The starting design is a 123-residue nanobody modelled against a type II toxin-antitoxin system RelE/ParE family toxin from Enterobacterales, with all three CDRs on the target. Binding was never measured, and all structures and outcomes here are computed predictions.

Target sequence: MFLVIRISWEEIAQTDREQIYLYFFERAGLLLADTMDTKFSEMAELLKVSPYAGIKARNSPDERYRKLVVPHFPFIMLYRYDEDIENIKILRILHISLSPSACEGLFLYIDVVTVWTFLF

Starting design: ELQLVESGGGLVQAGGSLTVSCAASGFTDSISVMGWSRQAPGKERELVAMIIFNGYIMYADTVEGRFTISRDNAKNTLYLQMNSLKPEDTAMYYCVALDVTFPGGAIVAELYWGQGTQVTVSG

Backbone model:
């Protein structure tokens, strides 16, 4: 029996998409926002064909957790591949923030929706 | 453990060129973002250039057009080619790397720095 790899999105990952869309729509307009959101969908479809396209995430609970750098945009998509059930779950989309105001804060903001990485 | 070792710094005359390098070793396969930061005497560190391994590149306004960041994926080596150097470019240049990790399913950003290489522009 041949199983088709399914894509599912964590609720928080859908929120990430919505917040990224709103941010770029307000600052750069509809065309860029649509282009980036379409890119996220394209990367998810790529994972159906190449579930190991991402890089293994260090310190993760096991070998299923991976991160995929989105071509041409400063985003990383975080996902888990459950090989036994042929499912890819998109966990988060991270925006790599380019803040010029602090050396140690070269990458102070990675998450558009939540300032998680600022706990230093 | 990730280690970043800079090299190639030195003394150069204004208008000259210099390339600094950063050799990365350890868990380099997990690194998706690298860059260069610099610190001049009595000043705060400043981002100079950044490369995301998708090909996305950013430069500080003060160096754009004069500096070029590049990466040799096979050697895990980051380069900064500095042209048209000015006395204001005198600084300690640090290689910087970012790793995004998932301990227990929580997102953690880990920032790594080298020891730096001194660039001195006389003129």
């Amino acid at each position: 029996m041949f199983l088709v790899i399914r894509i599912s999105w964590e609720e928080i990952a859908q929120t990430d998409r919505e917040q990224i869309y709103l941010y770029f729509f307000e600052r750069a307009g509809l065309l860029l926002a649509d282009t980036m959101d379409t890119k996220f969908s394209e990367m998810a479809e790529l994972l159906k064909v190449s579930p190991y396209a991402g890089i293994k995430a260090r310190n993760s609970p096991d070998e299923r957790y991976r991160k995929l750098v989105v071509p041409h945009f400063p985003f990383i998509m975080l996902y888990r591949y459950d090989e036994d059930i042929e499912n890819i779950k998109i966990l988060r989309i991270l925006h790599i923030s380019l803040s010029p105001s602090a050396c140690e804060g070269l990458f102070l903001y990675i998450d558009v929706v939540t300032v998680w990485t600022f706990l230093f | 453990e990730l280690q970043l070792v800079e090299s190639g710094g030195g003394l150069v005359q204004a208008g000259g060129s210099l390339t600094v390098s950063c050799a990365a070793s350890g868990f380099t396969d997990s690194i998706s973002v690298m860059g260069w930061s610099r610190q001049a005497p009595g000043k705060e560190r400043e981002l100079v250039a950044m490369i995301i391994f998708n090909g996305y590149i950013m430069y500080a306004d003060t160096v754009e057009g004069r500096f070029t960041i590049s990466r040799d994926n096979a050697k895990n080596t980051l380069y900064l080619q500095m042209n048209s150097l000015k006395p204001e470019d005198t600084a300690m240049y640090y290689c910087v790397a970012l790793d995004v990790t998932f301990p227990g399913g929580a997102i953690v950003a880990e920032l790594y720095w080298g020891q730096g290489t001194q660039v001195t522009v006389s003129g």

Numbering runs sequentially along each chain. Binder Phe27, Ser30, Asp99, Thr101 and Glu110 gather around a basic patch formed by target Arg58 and Lys67. CDR2 lies along target Val69 to Pro74, while binder Phe102 and Ile107 in CDR3 reach target Leu78. Each step makes one change to the reference, the best binder so far.

Asp29→Arg alters a CDR1 residue that grazes target Ile55. Following this change, the target is predicted to be bound far worse than by the reference. The variant has no reliable pose, but reversing the charge near the basic patch plausibly causes repulsion.

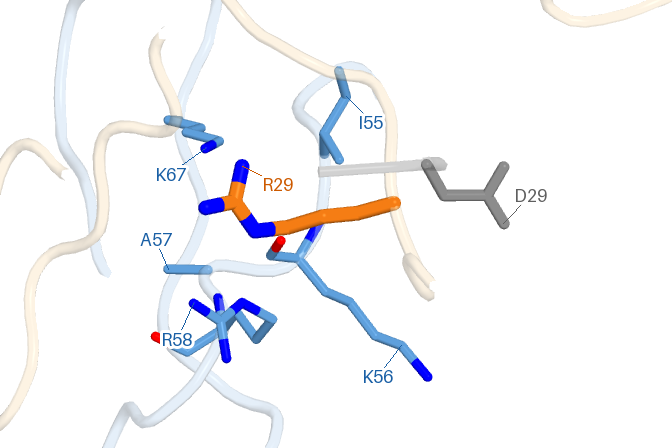
Asp29→Arg overlaid on the reference pose, with the old side chain gray, the new one orange, and target residues including Ile55, Arg58 and Lys67 blue. Here and below, any dashes link polar atoms that lie close in one sampled model; the text counts only contacts that most of the models share.

Thr101→Glu replaces a CDR3 residue resting against target Arg58. The change hurts predicted binding. The model cannot place this variant with confidence; despite its complementary charge, glutamate may fit less well than a compact polar side chain.

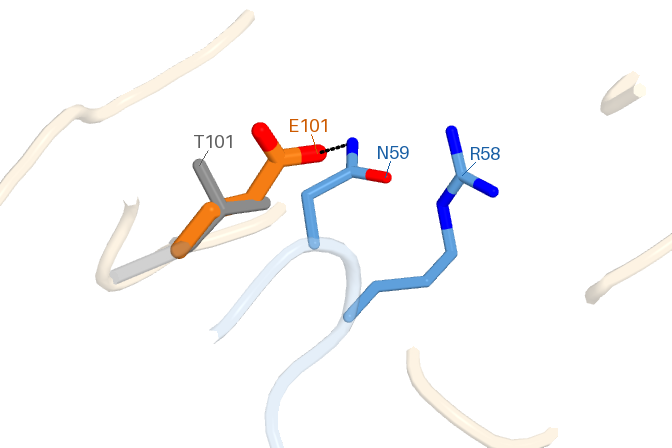
Thr101→Glu with target Arg58 and Asn59.

Tyr112→Phe removes the hydroxyl from a CDR3 residue in marginal contact with target Arg58. Compared with the reference, the variant shows essentially no change in predicted affinity and is not kept. The light contact persists, and a shifted pose brings binder Met50 against target Ile96. The hydroxyl appears dispensable.

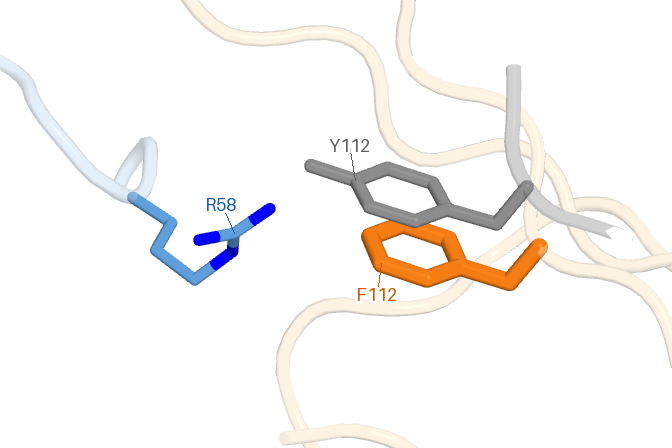
Tyr112→Phe with target Arg58.

Tyr56→Lys exchanges the CDR2 ring lying against target His72 and Pro74. Against the reference, the variant loses heavily on predicted affinity. No dependable pose emerges, and a flexible, charged chain probably cannot replace the flat surface that tyrosine offers those rings.

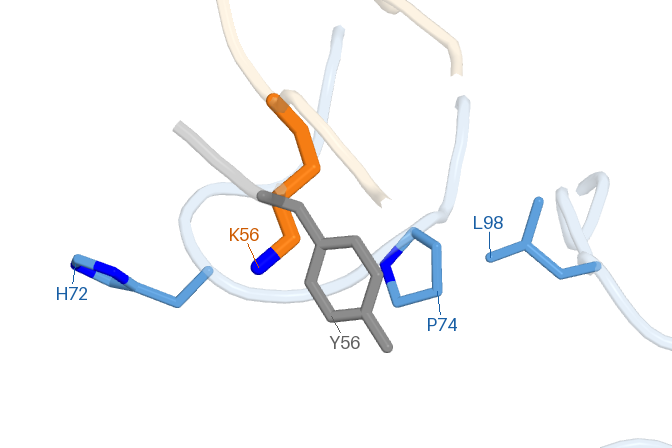
Tyr56→Lys with target His72, Pro74 and Leu98.

Val108→Phe enlarges a CDR3 residue with no consistent target contact. Given this change, predicted binding drops. The placement becomes uncertain, and the contacts do not explain the loss.

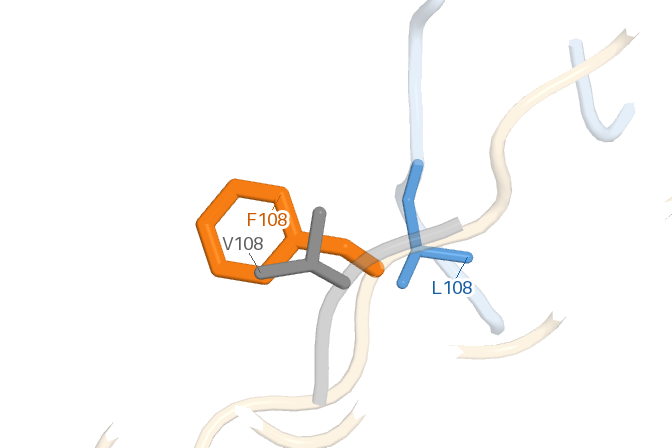
Binder Val108→Phe with target Leu108.

Thr101→Ile puts a hydrophobic side chain where threonine meets target Arg58. The target is then expected to be bound worse than by the reference. No clear pose results. Since glutamate also loses, threonine's small size and hydroxyl may both matter.

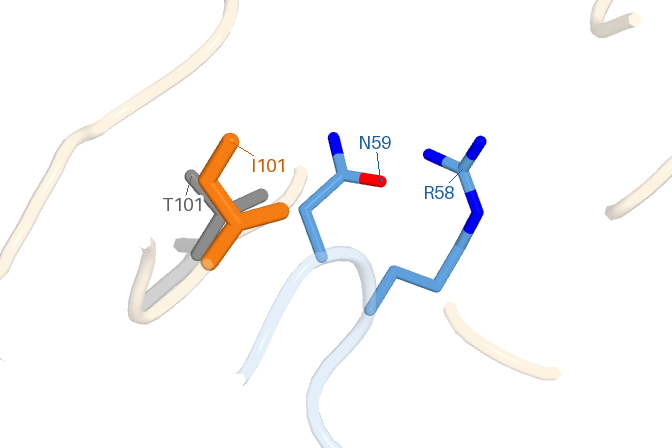
Thr101→Ile with target Arg58 and Asn59.

Val33→Trp concerns a CDR1 residue packed against target Ile96. The change severely hurts modelled binding. The complex is poorly defined, possibly because the indole is too large for the space valine occupies.

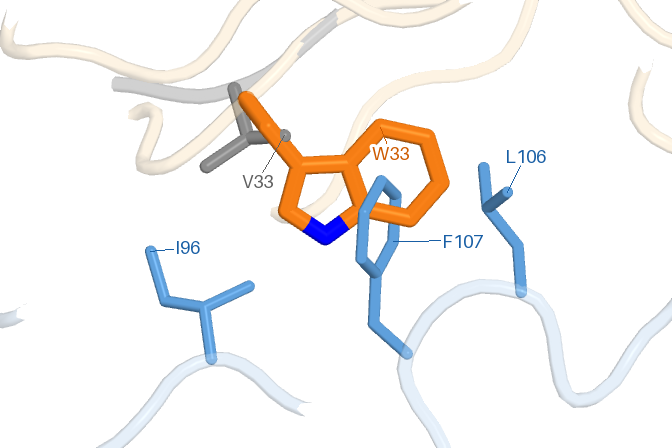
Val33→Trp overlaid on the reference pose, with target Ile96, Leu106 and Phe107.

Gly105→Tyr adds a side chain where CDR3 brushes target Pro61. Relative to the reference, the variant shows a large loss of computed affinity. It has no trustworthy pose; the loop may need glycine's backbone freedom or lack room for a ring.

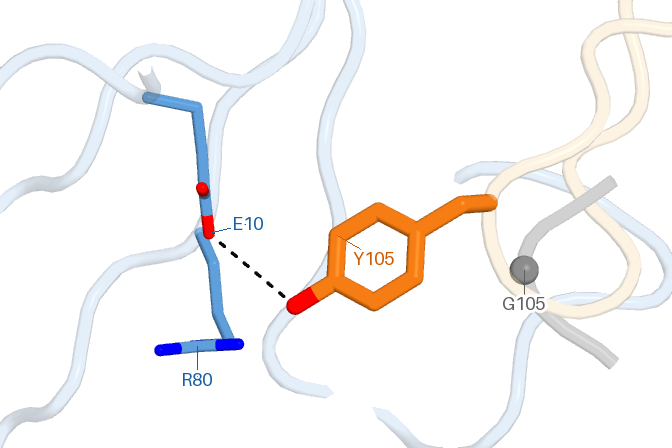
Gly105→Tyr with target Glu10 and Arg80.

Glu110→Asp shortens a CDR3 side chain that forms a salt bridge with target Arg58. The variant roughly ties with the reference on predicted affinity and is set aside. Asp110 loses the bridge and only skims target Asn59. As the pose adjusts, binder Met50 and Met58 meet target Ile96 and Ser97, and binder Arg45 meets target Glu104, which may compensate.

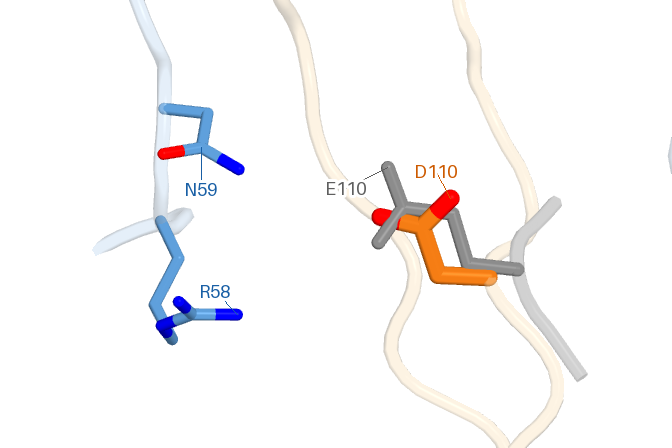
Glu110→Asp with target Arg58 and Asn59.

Phe53→Ser removes a CDR2 ring that makes no stable contact with the target. Predicted binding rises, and the variant becomes the reference. Ser53 lightly touches target Val69, while in a shifted pose binder Met58 packs against target Ile96 and binder Glu110 hydrogen-bonds to target Asn59. Shedding unused bulk may let the binder seat better.

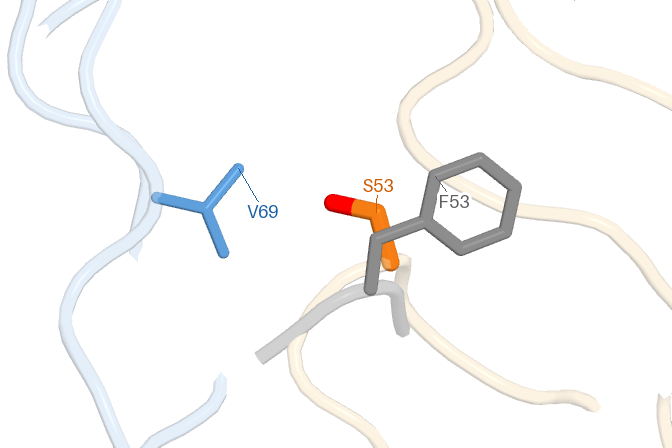
Phe53→Ser with target Val69.

Ser53→Pro replaces that serine at the edge of target Val69. After this change, the target is predicted to be bound much more weakly than by the reference. No reliable pose is found, and proline's constrained backbone and missing amide hydrogen may distort CDR2.

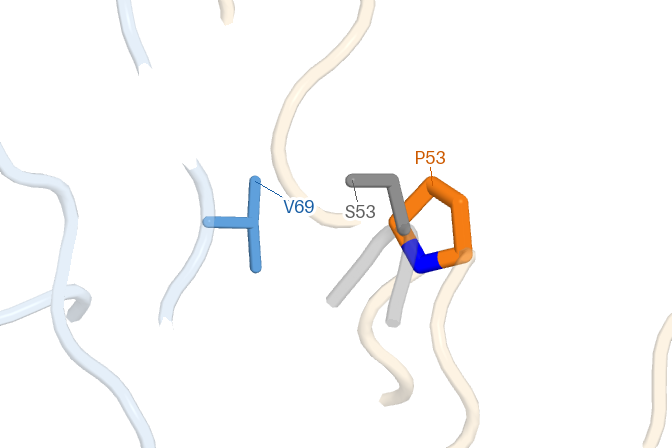
Ser53→Pro with target Val69.

Phe102→Val trims a CDR3 residue that contacts target Ser60, Tyr65, Leu78 and Leu91 and shares a backbone hydrogen bond with target Arg58. The change helps predicted binding and is carried forward. Val102 keeps the backbone bond and the contacts with Ser60 and Tyr65, although the leucine contacts and the bond from binder Glu110 to target Asn59 disappear. The contacts do not explain the gain, but β-branched valine may favor an extended backbone suited to pairing.

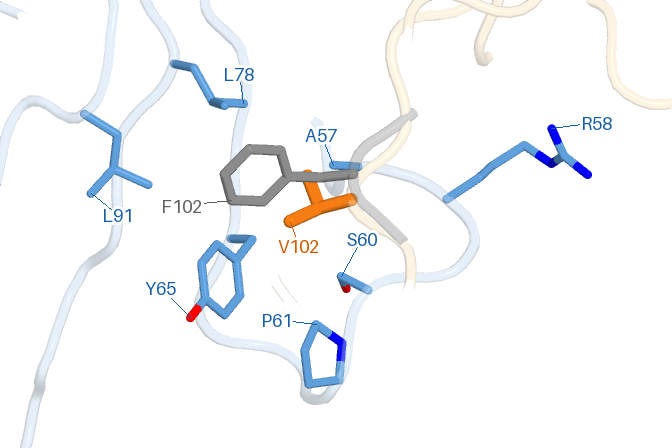
Phe102→Val with target Arg58, Ser60, Tyr65, Leu78 and Leu91.

Asp99→Glu lengthens the CDR3 acid that forms salt bridges with target Arg58 and Lys67. In comparison with the reference, this binder shows a steep loss of predicted affinity. The bridges survive, but the pose moves, binder Ser30 loses a hydrogen bond to target Lys67, and binder Met50 leaves target Ser97. Accommodating the longer side chain probably displaces the surrounding interface.

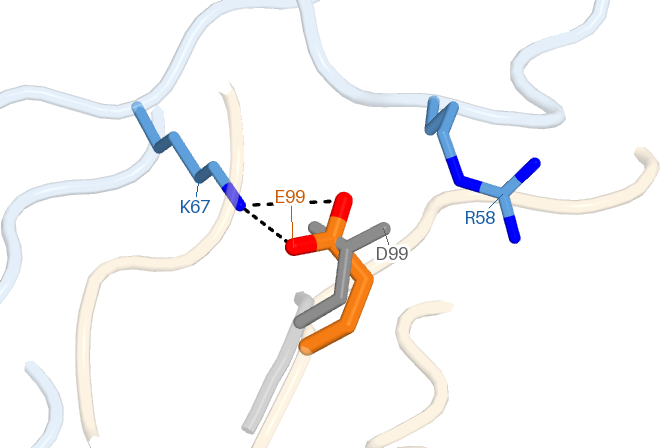
Asp99→Glu with target Arg58 and Lys67.

Leu111→Arg introduces a charge where CDR3 leans on target Phe118. Against the reference, the variant comes out about even on computed affinity and is not retained. Arg111 finds no lasting partner, but the pose shifts and binder Glu110 regains its bond to target Asn59, perhaps offsetting the lost packing.

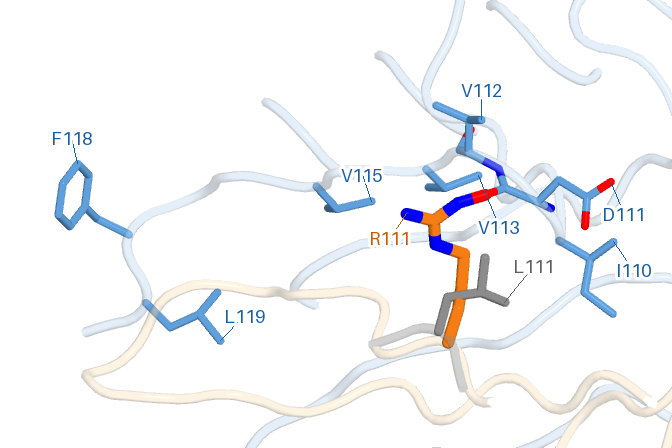
Binder Leu111→Arg with target Ile110 to Val115, Phe118 and Leu119.

Ser30→Asp changes a CDR1 residue that sits against target Arg58 and hydrogen-bonds to target Lys67. With this change, predicted binding drops sharply. Asp30 still touches Arg58 but loses the bonds to Lys67 and forms no salt bridge. In the altered pose, binder Ala109 reaches target Phe118 and binder Met50 leaves target Ser97. Hydrogen-bond geometry seems to matter more here than charge.

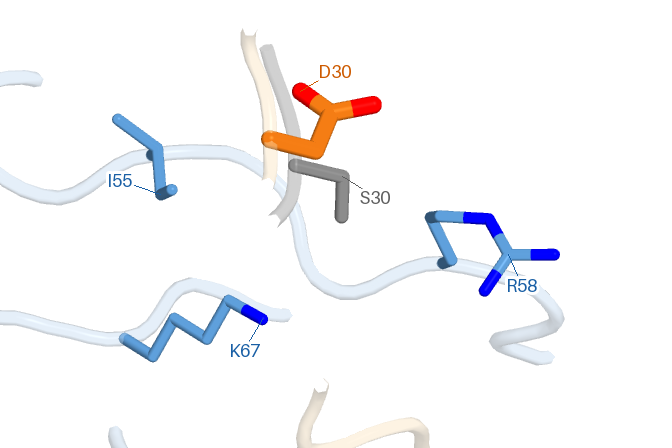
Ser30→Asp with target Ile55, Arg58 and Lys67.

Ser32→Asp changes a CDR1 residue in faint contact with target Lys67, Val69 and Ile76. Following it, the target is expected to be bound better, and the variant becomes the reference. Asp32 packs against Lys67 and Ile76 and forms a salt bridge with the lysine, while binder Glu110 again bonds to target Asn59. This position apparently puts a carboxylate at a suitable distance from the positive charge.

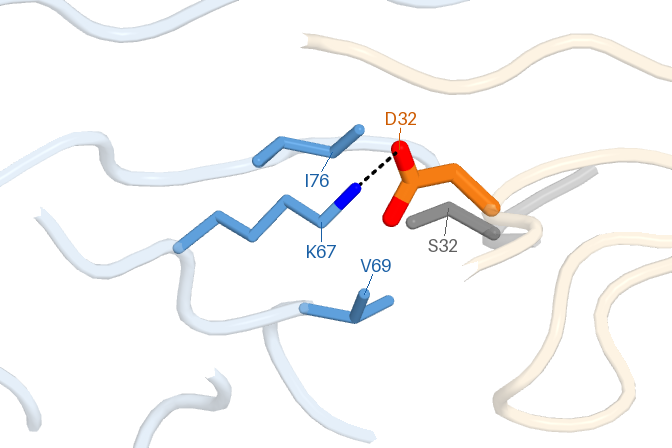
Ser32→Asp with target Lys67, Val69 and Ile76.

Val33→Ala shrinks the CDR1 side chain resting on target Ile96. It helps modelled binding and is kept. Ala33 only grazes target Ile96 and Leu98, but the binder repositions: its Leu4 gains a backbone hydrogen bond with target Thr117, and its Tyr94 and Val96 meet target Trp116 and Leu98, respectively. Binder Met58 and Glu110 give up their contacts with target Leu98 and Asn59. Together with the tryptophan result, this suggests that less bulk here allows a closer fit elsewhere.

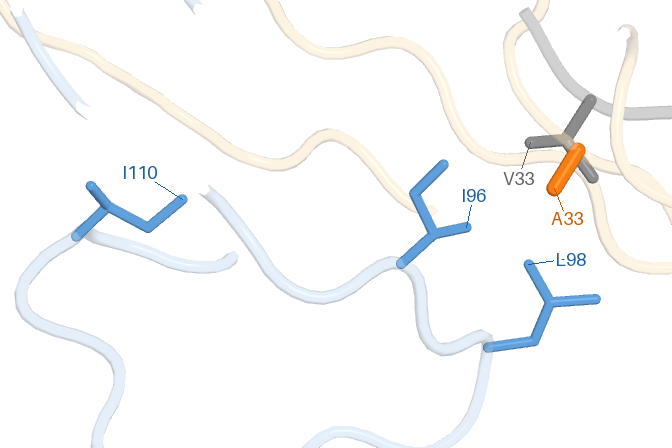
Val33→Ala with target Ile96, Leu98 and Ile110.

Asn54→Gly removes a CDR2 side chain that touches target Val69 and hydrogen-bonds to the backbone of target Val70 and Phe73. Compared with the reference, predicted affinity is about unchanged, and the change is not adopted. Gly54 instead makes a backbone-to-backbone hydrogen bond with target His72, which may balance the loss.

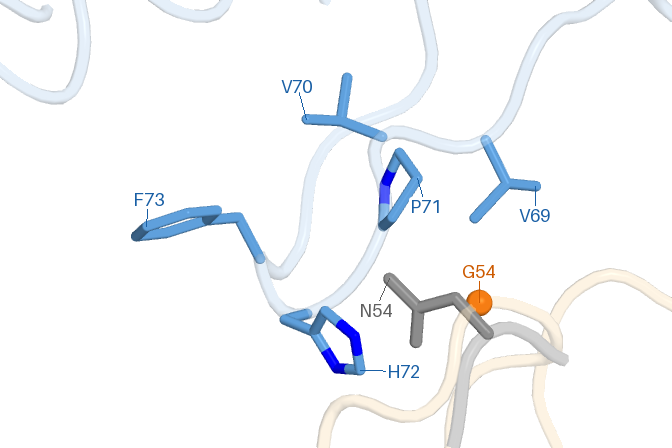
Asn54→Gly with target Val69 to Phe73.

The best design overall carries Ser32→Asp/Val33→Ala/Phe53→Ser/Phe102→Val. Its interface is confidently modelled, and it is predicted to bind far better than the start.

Final design: ELQLVESGGGLVQAGGSLTVSCAASGFTDSIDAMGWSRQAPGKERELVAMIISNGYIMYADTVEGRFTISRDNAKNTLYLQMNSLKPEDTAMYYCVALDVTVPGGAIVAELYWGQGTQVTVSG

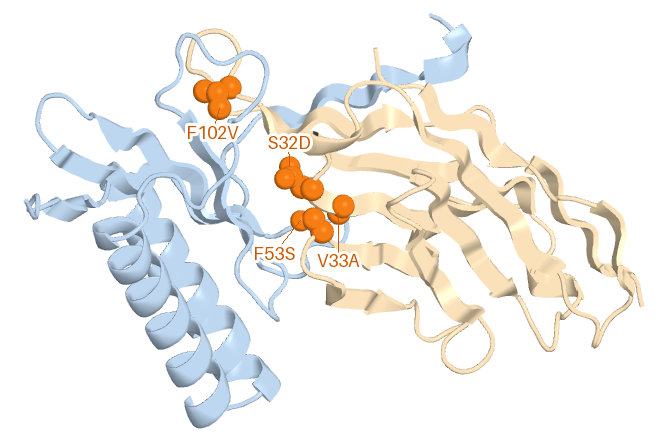
The final complex, with the target pale blue, the binder pale orange and the side chains that differ from the start as orange spheres.

The predictions favor a binder that meets target Arg58 and Lys67 with precisely placed, short polar side chains: aspartate at binder positions 32 and 99, serine at 30 and threonine at 101, with Asp29 retained nearby. They also favor the ring of binder Tyr56 against target Pro74, small residues at binder positions 33 and 53, valine at 102 and glycine at 105. In the final model, binder Ala109, Leu111 and Trp113 pair through their backbones with the target stretch from Asp111 to Thr117. Binder positions 54, 110, 111 and 112 each tolerate the one alternative tried.

The predictions disfavor arginine at binder position 29, lysine at 56, proline at 53, isoleucine at 101 and large rings at 33, 105 or 108. Negative charge alone does not satisfy the basic patch: aspartate at binder position 30 and glutamate at 99 or 101 all lower predicted affinity, so an acid is favored only where its position and length suit the target.